The target is the small ribosomal subunit protein uS10m from Rhabditomorpha.

Target sequence: MMPDKLFRSIELEYRGHDPAVLKSYTKFLNSVCSHLNLTKGRFKILPYVRWVQYALRSKFVHKKYKLHYETRTYIRRFEVLNLTGSTASTFLEYIERNIPEGVGMRVGYVEMQPLPPTITSKQ

Starting binder: DDELEIKYYIEIYVKKDKNGERRYRLLRVRRYILSNGEELEEESEYFSSDSLKEILEKLEELINEN

Backbone model:
């Protein structure tokens, strides 16, 4: 059970090879936020990551050519603001169960603390 | 005013070769931010599990570690 601490934000970064799947999951996240009365923060569609693999094929005297295969990893970032620990735990469990096949996800909890005035001279 | 930024990341991986089982990694990143906006130090700590419950229990421990 998460402590009932207020997090400044929860950052969701999800990645997949099918942008339509990410779009659908974004709709799901918006729906969850609406049902739980959560305040949304920034939403970003980040540049995809491209990986290219070449396959060499030579078959005829006048043709040497490369076949290449491109893999794209699309990335979206969705932010939710001002969650308590209990609400954040409920939110995480619900969204985790609904992560589409082929999608990877990173959930970030952000907390800011003031540093106490230092009493020591360790610098 | 100097601040400590603490980020807790839960990374969720679906294992291809294990019937779609999930693997989780918990990451704590602490970053010291000076009043002038300069960042001086970053510390990272990792914990891995196949159980979301274990990850959440560890997260609770880390949050209460102050």
């Amino acid at each position: 059970m998460m402590p009932d601490k207020l997090f400044r934000s929860i950052e969701l970064e999800y990645r997949g090879h099918d942008p339509a799947v990410l779009k659908s999951y974004t709709k799901f996240l918006n729906s969850v936020c609406s049902h739980l009365n959560l305040t949304k923060g920034r939403f970003k569609i980040l540049p995809y990551v491209r990986w290219v693999q070449y396959a060499l094929r030579s078959k005829f005297v006048h043709k040497k050519y490369k076949l290449h295969y491109e893999t794209r990893t699309y990335i979206r970032r969705f932010e939710v603001l001002n969650l308590t620990g209990s609400t954040a735990s409920t939110f995480l469990e619900y969204i985790e169960r609904n992560i589409p096949e082929g999608v990877g996800m990173r959930v970030g909890y952000v907390e800011m603390q003031p540093l106490p005035p230092t009493i020591t001279s360790k610098q | 005013d100097d601040e400590l930024e603490i980020k807790y990341y839960i990374e969720i991986y679906v294992k291809k070769d294990k019937n779609g089982e999930r693997r989780y990694r918990l990451l704590r990143v602490r970053r010291y931010i000076l009043s002038n906006g300069e960042e001086l130090e970053e510390e990272s700590e990792y914990f891995s599990s196949d159980s979301l419950k274990e990850i959440l229990e560890k997260l609770e421990e880390l949050i209460n570690e102050n």

All structures and binding effects described here are computed predictions, not measurements.

Step 1. What does I6→R/Y8→N/E60→L/N64→A do to the starting binder?

Result: It is expected to reduce affinity. In the starting design, binder I6 and Y8 lie in the first strand and make backbone hydrogen bonds to target E111 and Y109, while E60 in the helix meets the target's N-terminus. The variant cannot be placed reliably, so no single change can be blamed.

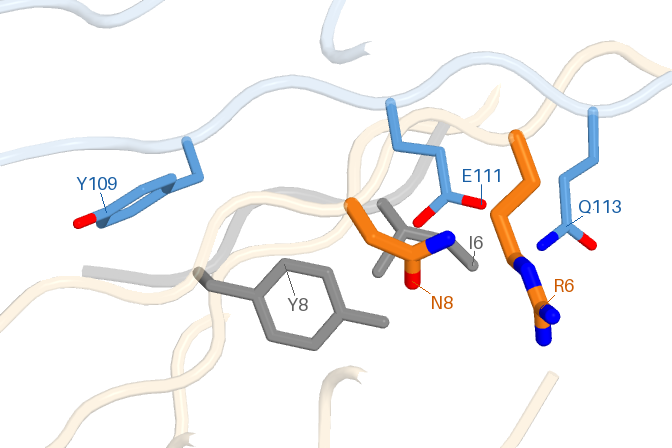
Y8→N and I6→R are overlaid on the earlier pose near target Y109, E111 and Q113, with old side chains gray, new ones orange and target residues blue. Throughout, dashed lines are the polar contacts of just the one model drawn; the description keeps to bonds found in a majority of the models.

Step 2. How does the binder respond to K7→F/Y8→L/E11→W/N64→W?

Result: This is a poorer predicted binder. Its position on the target is uncertain, but the aromatic replacing binder E11 cannot keep that residue's salt bridge to target R106, which may contribute.

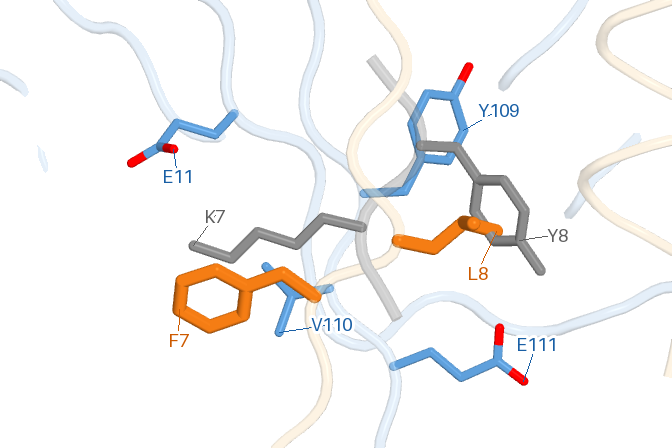
Y8→L and K7→F are shown with target E11, Y109, V110 and E111.

Step 3. What about E3→D/L4→F/E11→Y/L56→F?

Result: Predicted affinity falls. Binder E3 originally touches target M112, and L4 lies against target L115. The E11 charge is gone again, but without a dependable model the cause stays open.

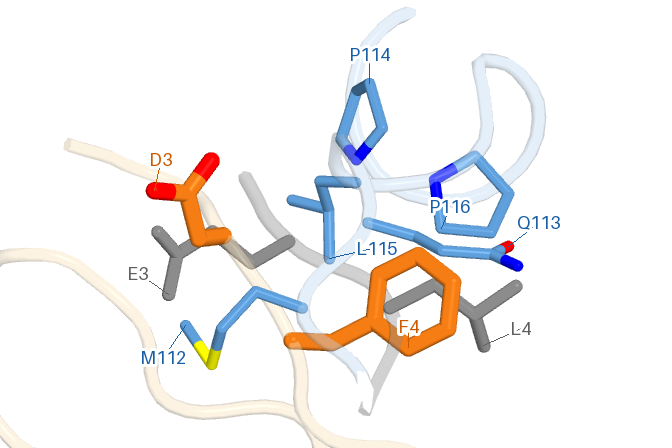
L4→F and E3→D appear beside target residues M112 to P116.

Step 4. What happens with Y9→I alone?

Result: It is expected to enhance affinity greatly, and becomes the running best. In the binder's first strand, tyrosine covers target R106 and G108, whereas isoleucine touches only R106. Binder Y8 gains contact with target E111, while L52 and E60 lose some contacts. These shifts do not explain so large a gain; isoleucine's branched, strand-favoring side chain may suit the backbone pairing.

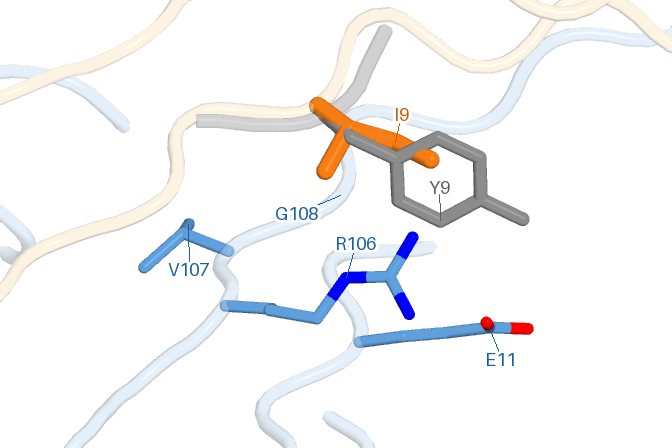
Y9→I is shown with target E11, R106, V107 and G108.

Step 5. How does I6→N/K7→F/Y8→K/I9→Q compare with the new running best?

Result: It is a far poorer predicted binder, with no trustworthy binding arrangement. Three hydrophobic strand residues become polar, and binder K7 gives up the salt bridge it now makes with target E11. Either could matter.

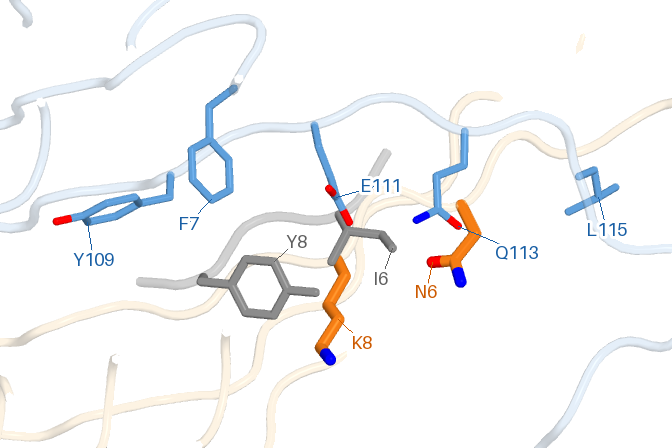
Y8→K and I6→N are overlaid on the earlier pose near target F7, Y109, E111, Q113 and L115.

Step 6. What follows from E3→Y/I9→Y/R28→K/L59→F?

Result: A large drop in affinity is expected. Binder Y9 regains target G108 and F59 reaches target M2, but Y3 loses hold of target M112, and binder I6 and Y8 no longer lie against target E111. Undoing step 4 is a plausible cause, though it is not isolated here.

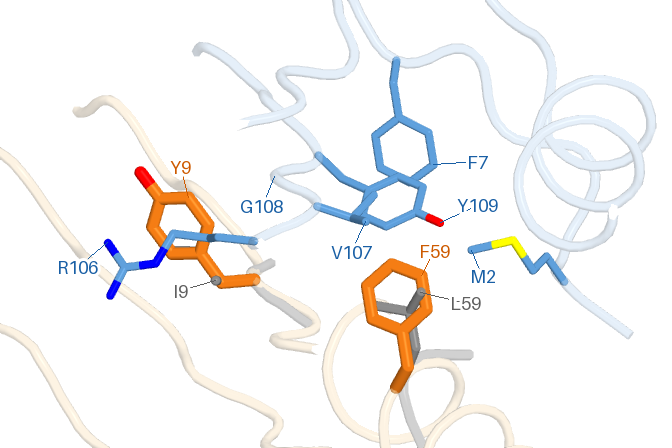
I9→Y and L59→F are shown with target M2, F7 and R106 to Y109.

Step 7. Where does E11→L/I12→V/V14→Y/D17→N lead?

Result: Predicted binding is much weaker. Binder L11 still touches target R106 but cannot form the salt bridge, and V12 trades contact with target E96 for M105. In the binder's loop, Y14 adds a hydrogen bond to the backbone of target P100 and lies along E101 to V103, apparently without making up for the losses.

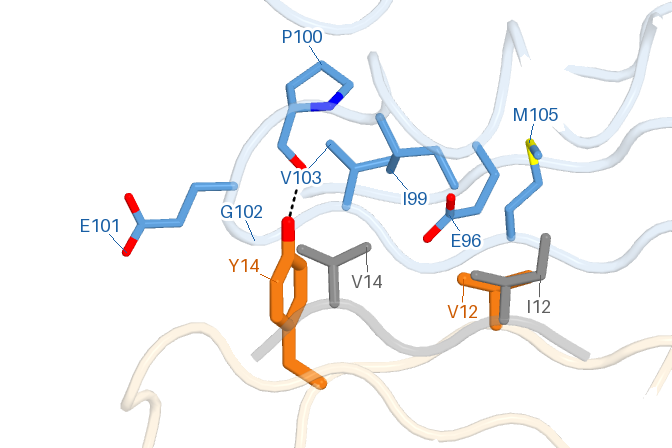
I12→V and V14→Y are drawn with target E96, I99 to V103 and M105.

Step 8. What is the effect of R22→K?

Result: The variant is a poorer predicted binder. At this binder loop position, lysine keeps arginine's salt bridge and hydrogen bond to target E96, so the contacts offer no clear reason. Arginine's broader charged group may fit better.

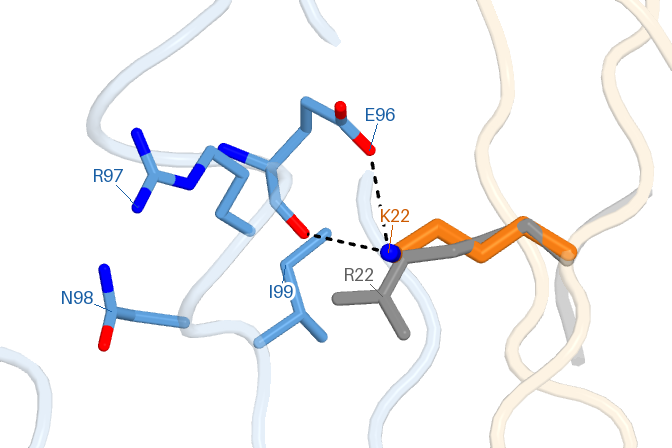
R22→K is shown beside target E96, R97, N98 and I99.

Step 9. How does I9→V fare?

Result: It is expected to reduce affinity. Valine still touches target R106, while binder K7 gains target G108 and E60 loses target M2. Since valine also favors strands, size probably matters too, with isoleucine fitting better than either valine or tyrosine.

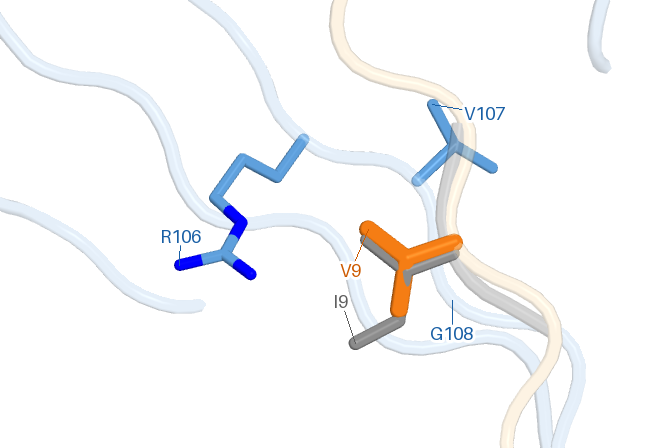
I9→V appears with target R106, V107 and G108.

Step 10. What does I10→Y/E11→D/L59→Y/I63→L bring?

Result: Predicted affinity drops sharply, and the complex can no longer be modelled with assurance. In the running best, binder I10 pairs with the backbone of target V107, and L59 and I63 meet target Y109 and F7. Two added rings might crowd this area, and aspartate might be too short for target R106.

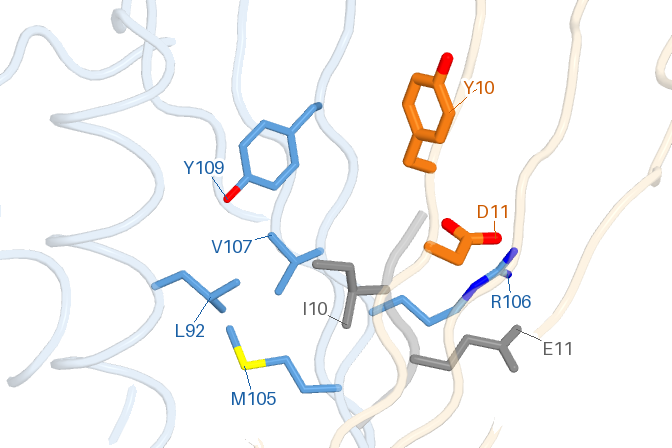
I10→Y and E11→D are overlaid on the earlier pose near target L92, M105, R106, V107 and Y109.

Step 11. What happens with L59→V?

Result: This is a poorer predicted binder. Leucine reaches from the binder's helix to the ring of target Y109, whereas valine makes no lasting contact. The shorter side chain probably leaves a hydrophobic gap, and it is also less suited to a helix.

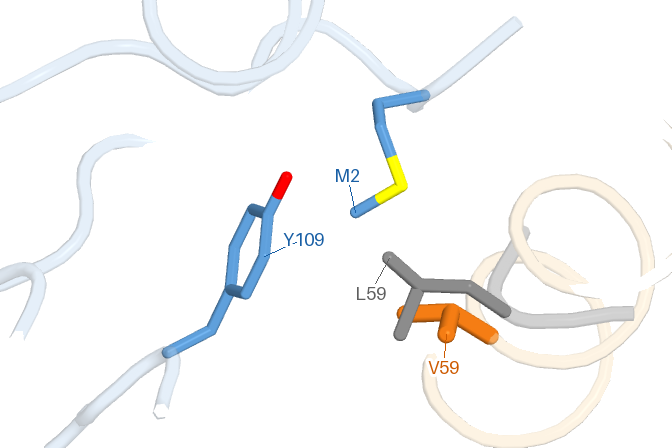
L59→V is shown with target M2 and Y109.

Step 12. And E60→Y, next door?

Result: Affinity is expected to fall. The binder's glutamate touches target M2, while tyrosine rests against P3 instead. That exchange alone does not account for the outcome.

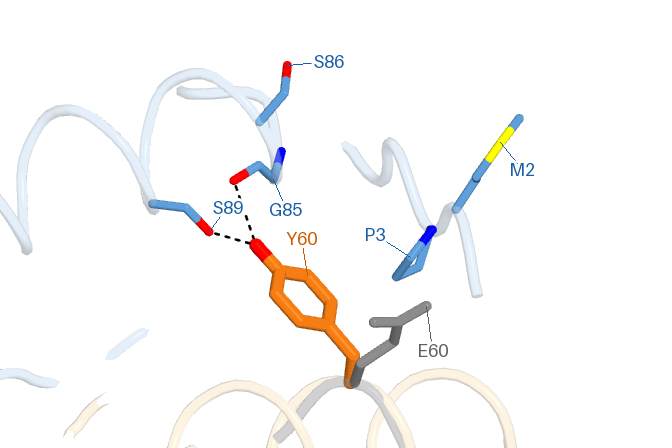
E60→Y is drawn with target M2, P3, G85, S86 and S89.

Step 13. What does K7→Q do?

Result: It is expected to reduce affinity greatly. Binder K7 lies against target V110 and forms a salt bridge with target E11; with neutral glutamine, no reliable placement emerges. This single change suggests that the positive charge matters, consistent with both variants carrying K7→F.

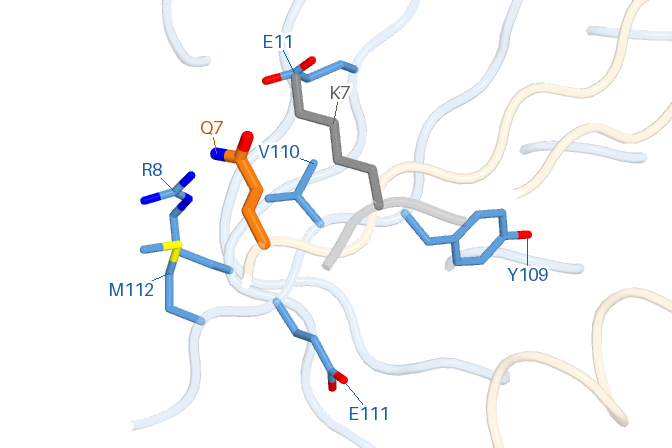
K7→Q is overlaid on the earlier pose near target R8, E11 and Y109 to M112.

Step 14. How does D2→E/E3→Y/V14→P/L34→F compare?

Result: It is a better predicted binder, and all four changes enter the running best. Binder V14 only grazed the target, but P14 nestles against target G102, V103 and G104. In the second strand, F34 turns a faint contact with target L115 into a broader one that includes I119 and K122. Binder Y3 keeps target M112, while E2 loses a backbone hydrogen bond to target L115. Better coverage at both ends of the paired strand may explain the gain, though no change is tested alone.

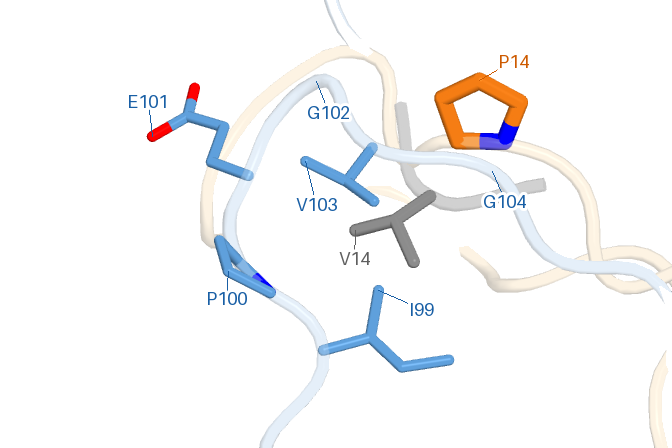
V14→P is shown against target residues I99 to G104.

Step 15. What comes of L4→M/I12→L/K16→Q/E60→W?

Result: Much weaker binding is predicted. Binder M4 adds target P116, W60 moves from target P3 to M2 and G85, and L12 keeps isoleucine's contacts with target E96, I99 and M105. The contacts leave the drop unexplained, although an aromatic at binder position 60 was also unfavorable in step 12.

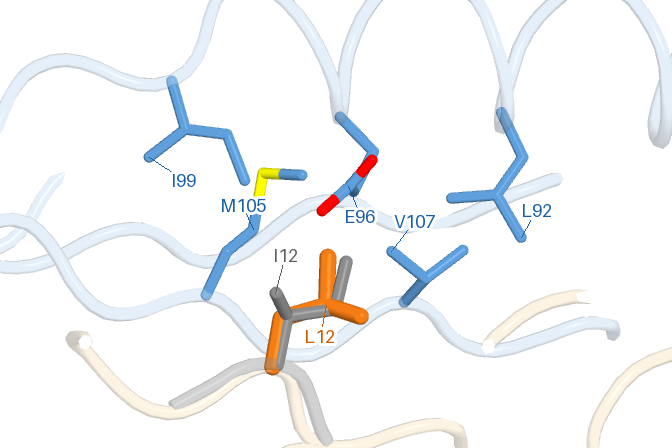
I12→L appears among target L92, E96, I99, M105 and V107.

Step 16. What about E5→Q?

Result: Predicted affinity is essentially unchanged, and the running best keeps E5. Glutamine retains this strand position's contact with target M112 and adds V110. Neither side chain forms a salt bridge, so the charge seems dispensable.

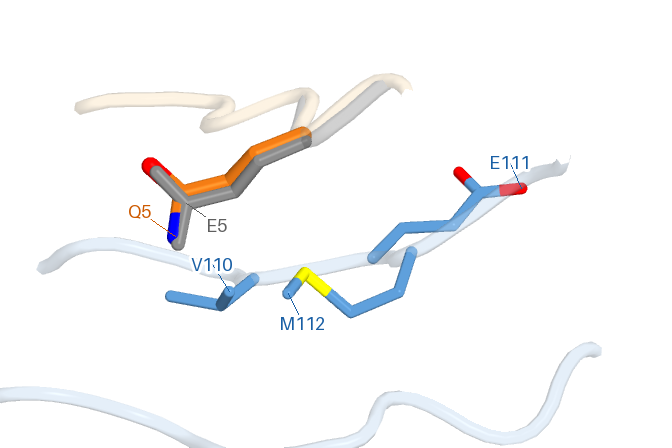
E5→Q is shown with target V110, E111 and M112.

Step 17. How does the binder respond to Y8→N/Y13→E/L27→F/I63→V?

Result: The set is expected to enhance affinity and becomes the running best. Binder N8 gives up tyrosine's side-chain contacts with target F7, Y109 and E111 but keeps the backbone bond to Y109. In the helix, V63 retains target K5 and F7 and adds M2. Binder E13 and F27 only brush the target, and R22 gains a hydrogen bond to the backbone of target V103. The credit cannot be divided, but Y8→N, also present in step 1, is evidently tolerated in this setting.

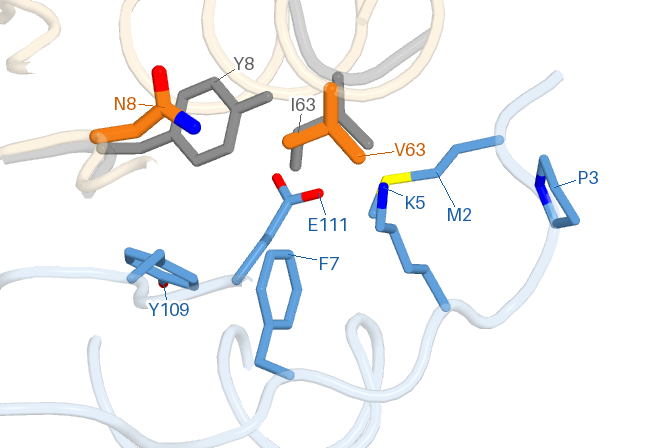
Y8→N and I63→V are drawn with target M2, P3, K5, F7, Y109 and E111.

Step 18. What follows from L4→I/P14→A/L52→K/N66→D?

Result: This is a far poorer predicted binder. Binder A14 loses target G104, D66 brings a negative charge near target E111, and I4 shifts its side chain toward target L115 and P116. Binder K52 gains a salt bridge to target E96 but loses contact with E93. Charge repulsion and looser packing may outweigh the new ion pair.

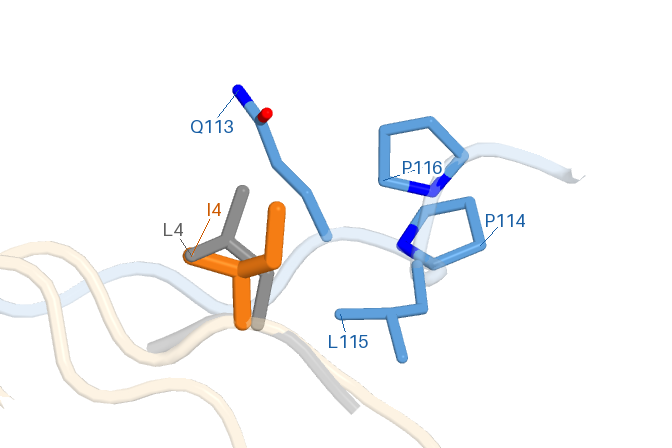
L4→I is shown beside target residues Q113 to P116.

The best design overall comes from step 17 and carries the changes of steps 4, 14 and 17. It is a far better predicted binder than the start, with a confidently modelled interface.

Final binder: DEYLEIKNIIEIEPKKDKNGERRYRLFRVRRYIFSNGEELEEESEYFSSDSLKEILEKLEELVNEN

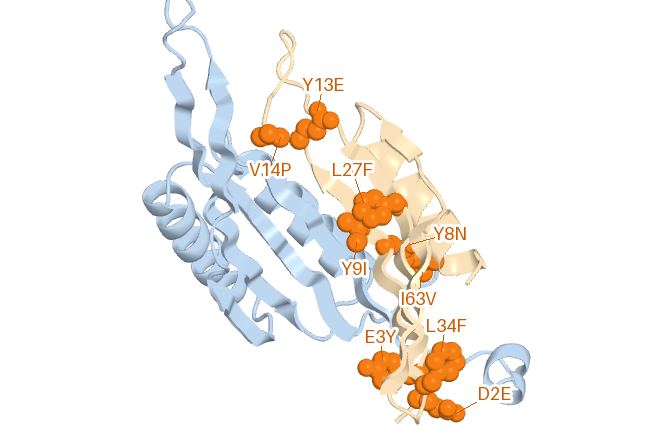
The final complex shows the target in pale blue and the binder in pale orange, with side chains that differ from the start as orange spheres.

The predictions favor a binder that pairs with the target's strand, with binder positions 4, 6, 8, 10 and 12 making backbone hydrogen bonds to target Q113, E111, Y109, V107 and M105. Single changes support four binder side chains: lysine at 7 for target E11, isoleucine at 9 against target R106, arginine at 22 near target E96 and I99, and leucine at 59 to reach target Y109. Grouped changes give weaker support to glutamate at binder position 11 for target R106, isoleucine at 12, proline at 14 against the target's G102 to G104 loop, and phenylalanine at 34 over target L115 and I119.

Binder position 5 accepts glutamine, and position 8 need not be aromatic. The predictions disfavor neutralizing binder K7, shortening I9 or L59, and putting tyrosine at 9 or 60. Less certainly, they argue against replacing binder E11 or placing an acidic side chain near target E111.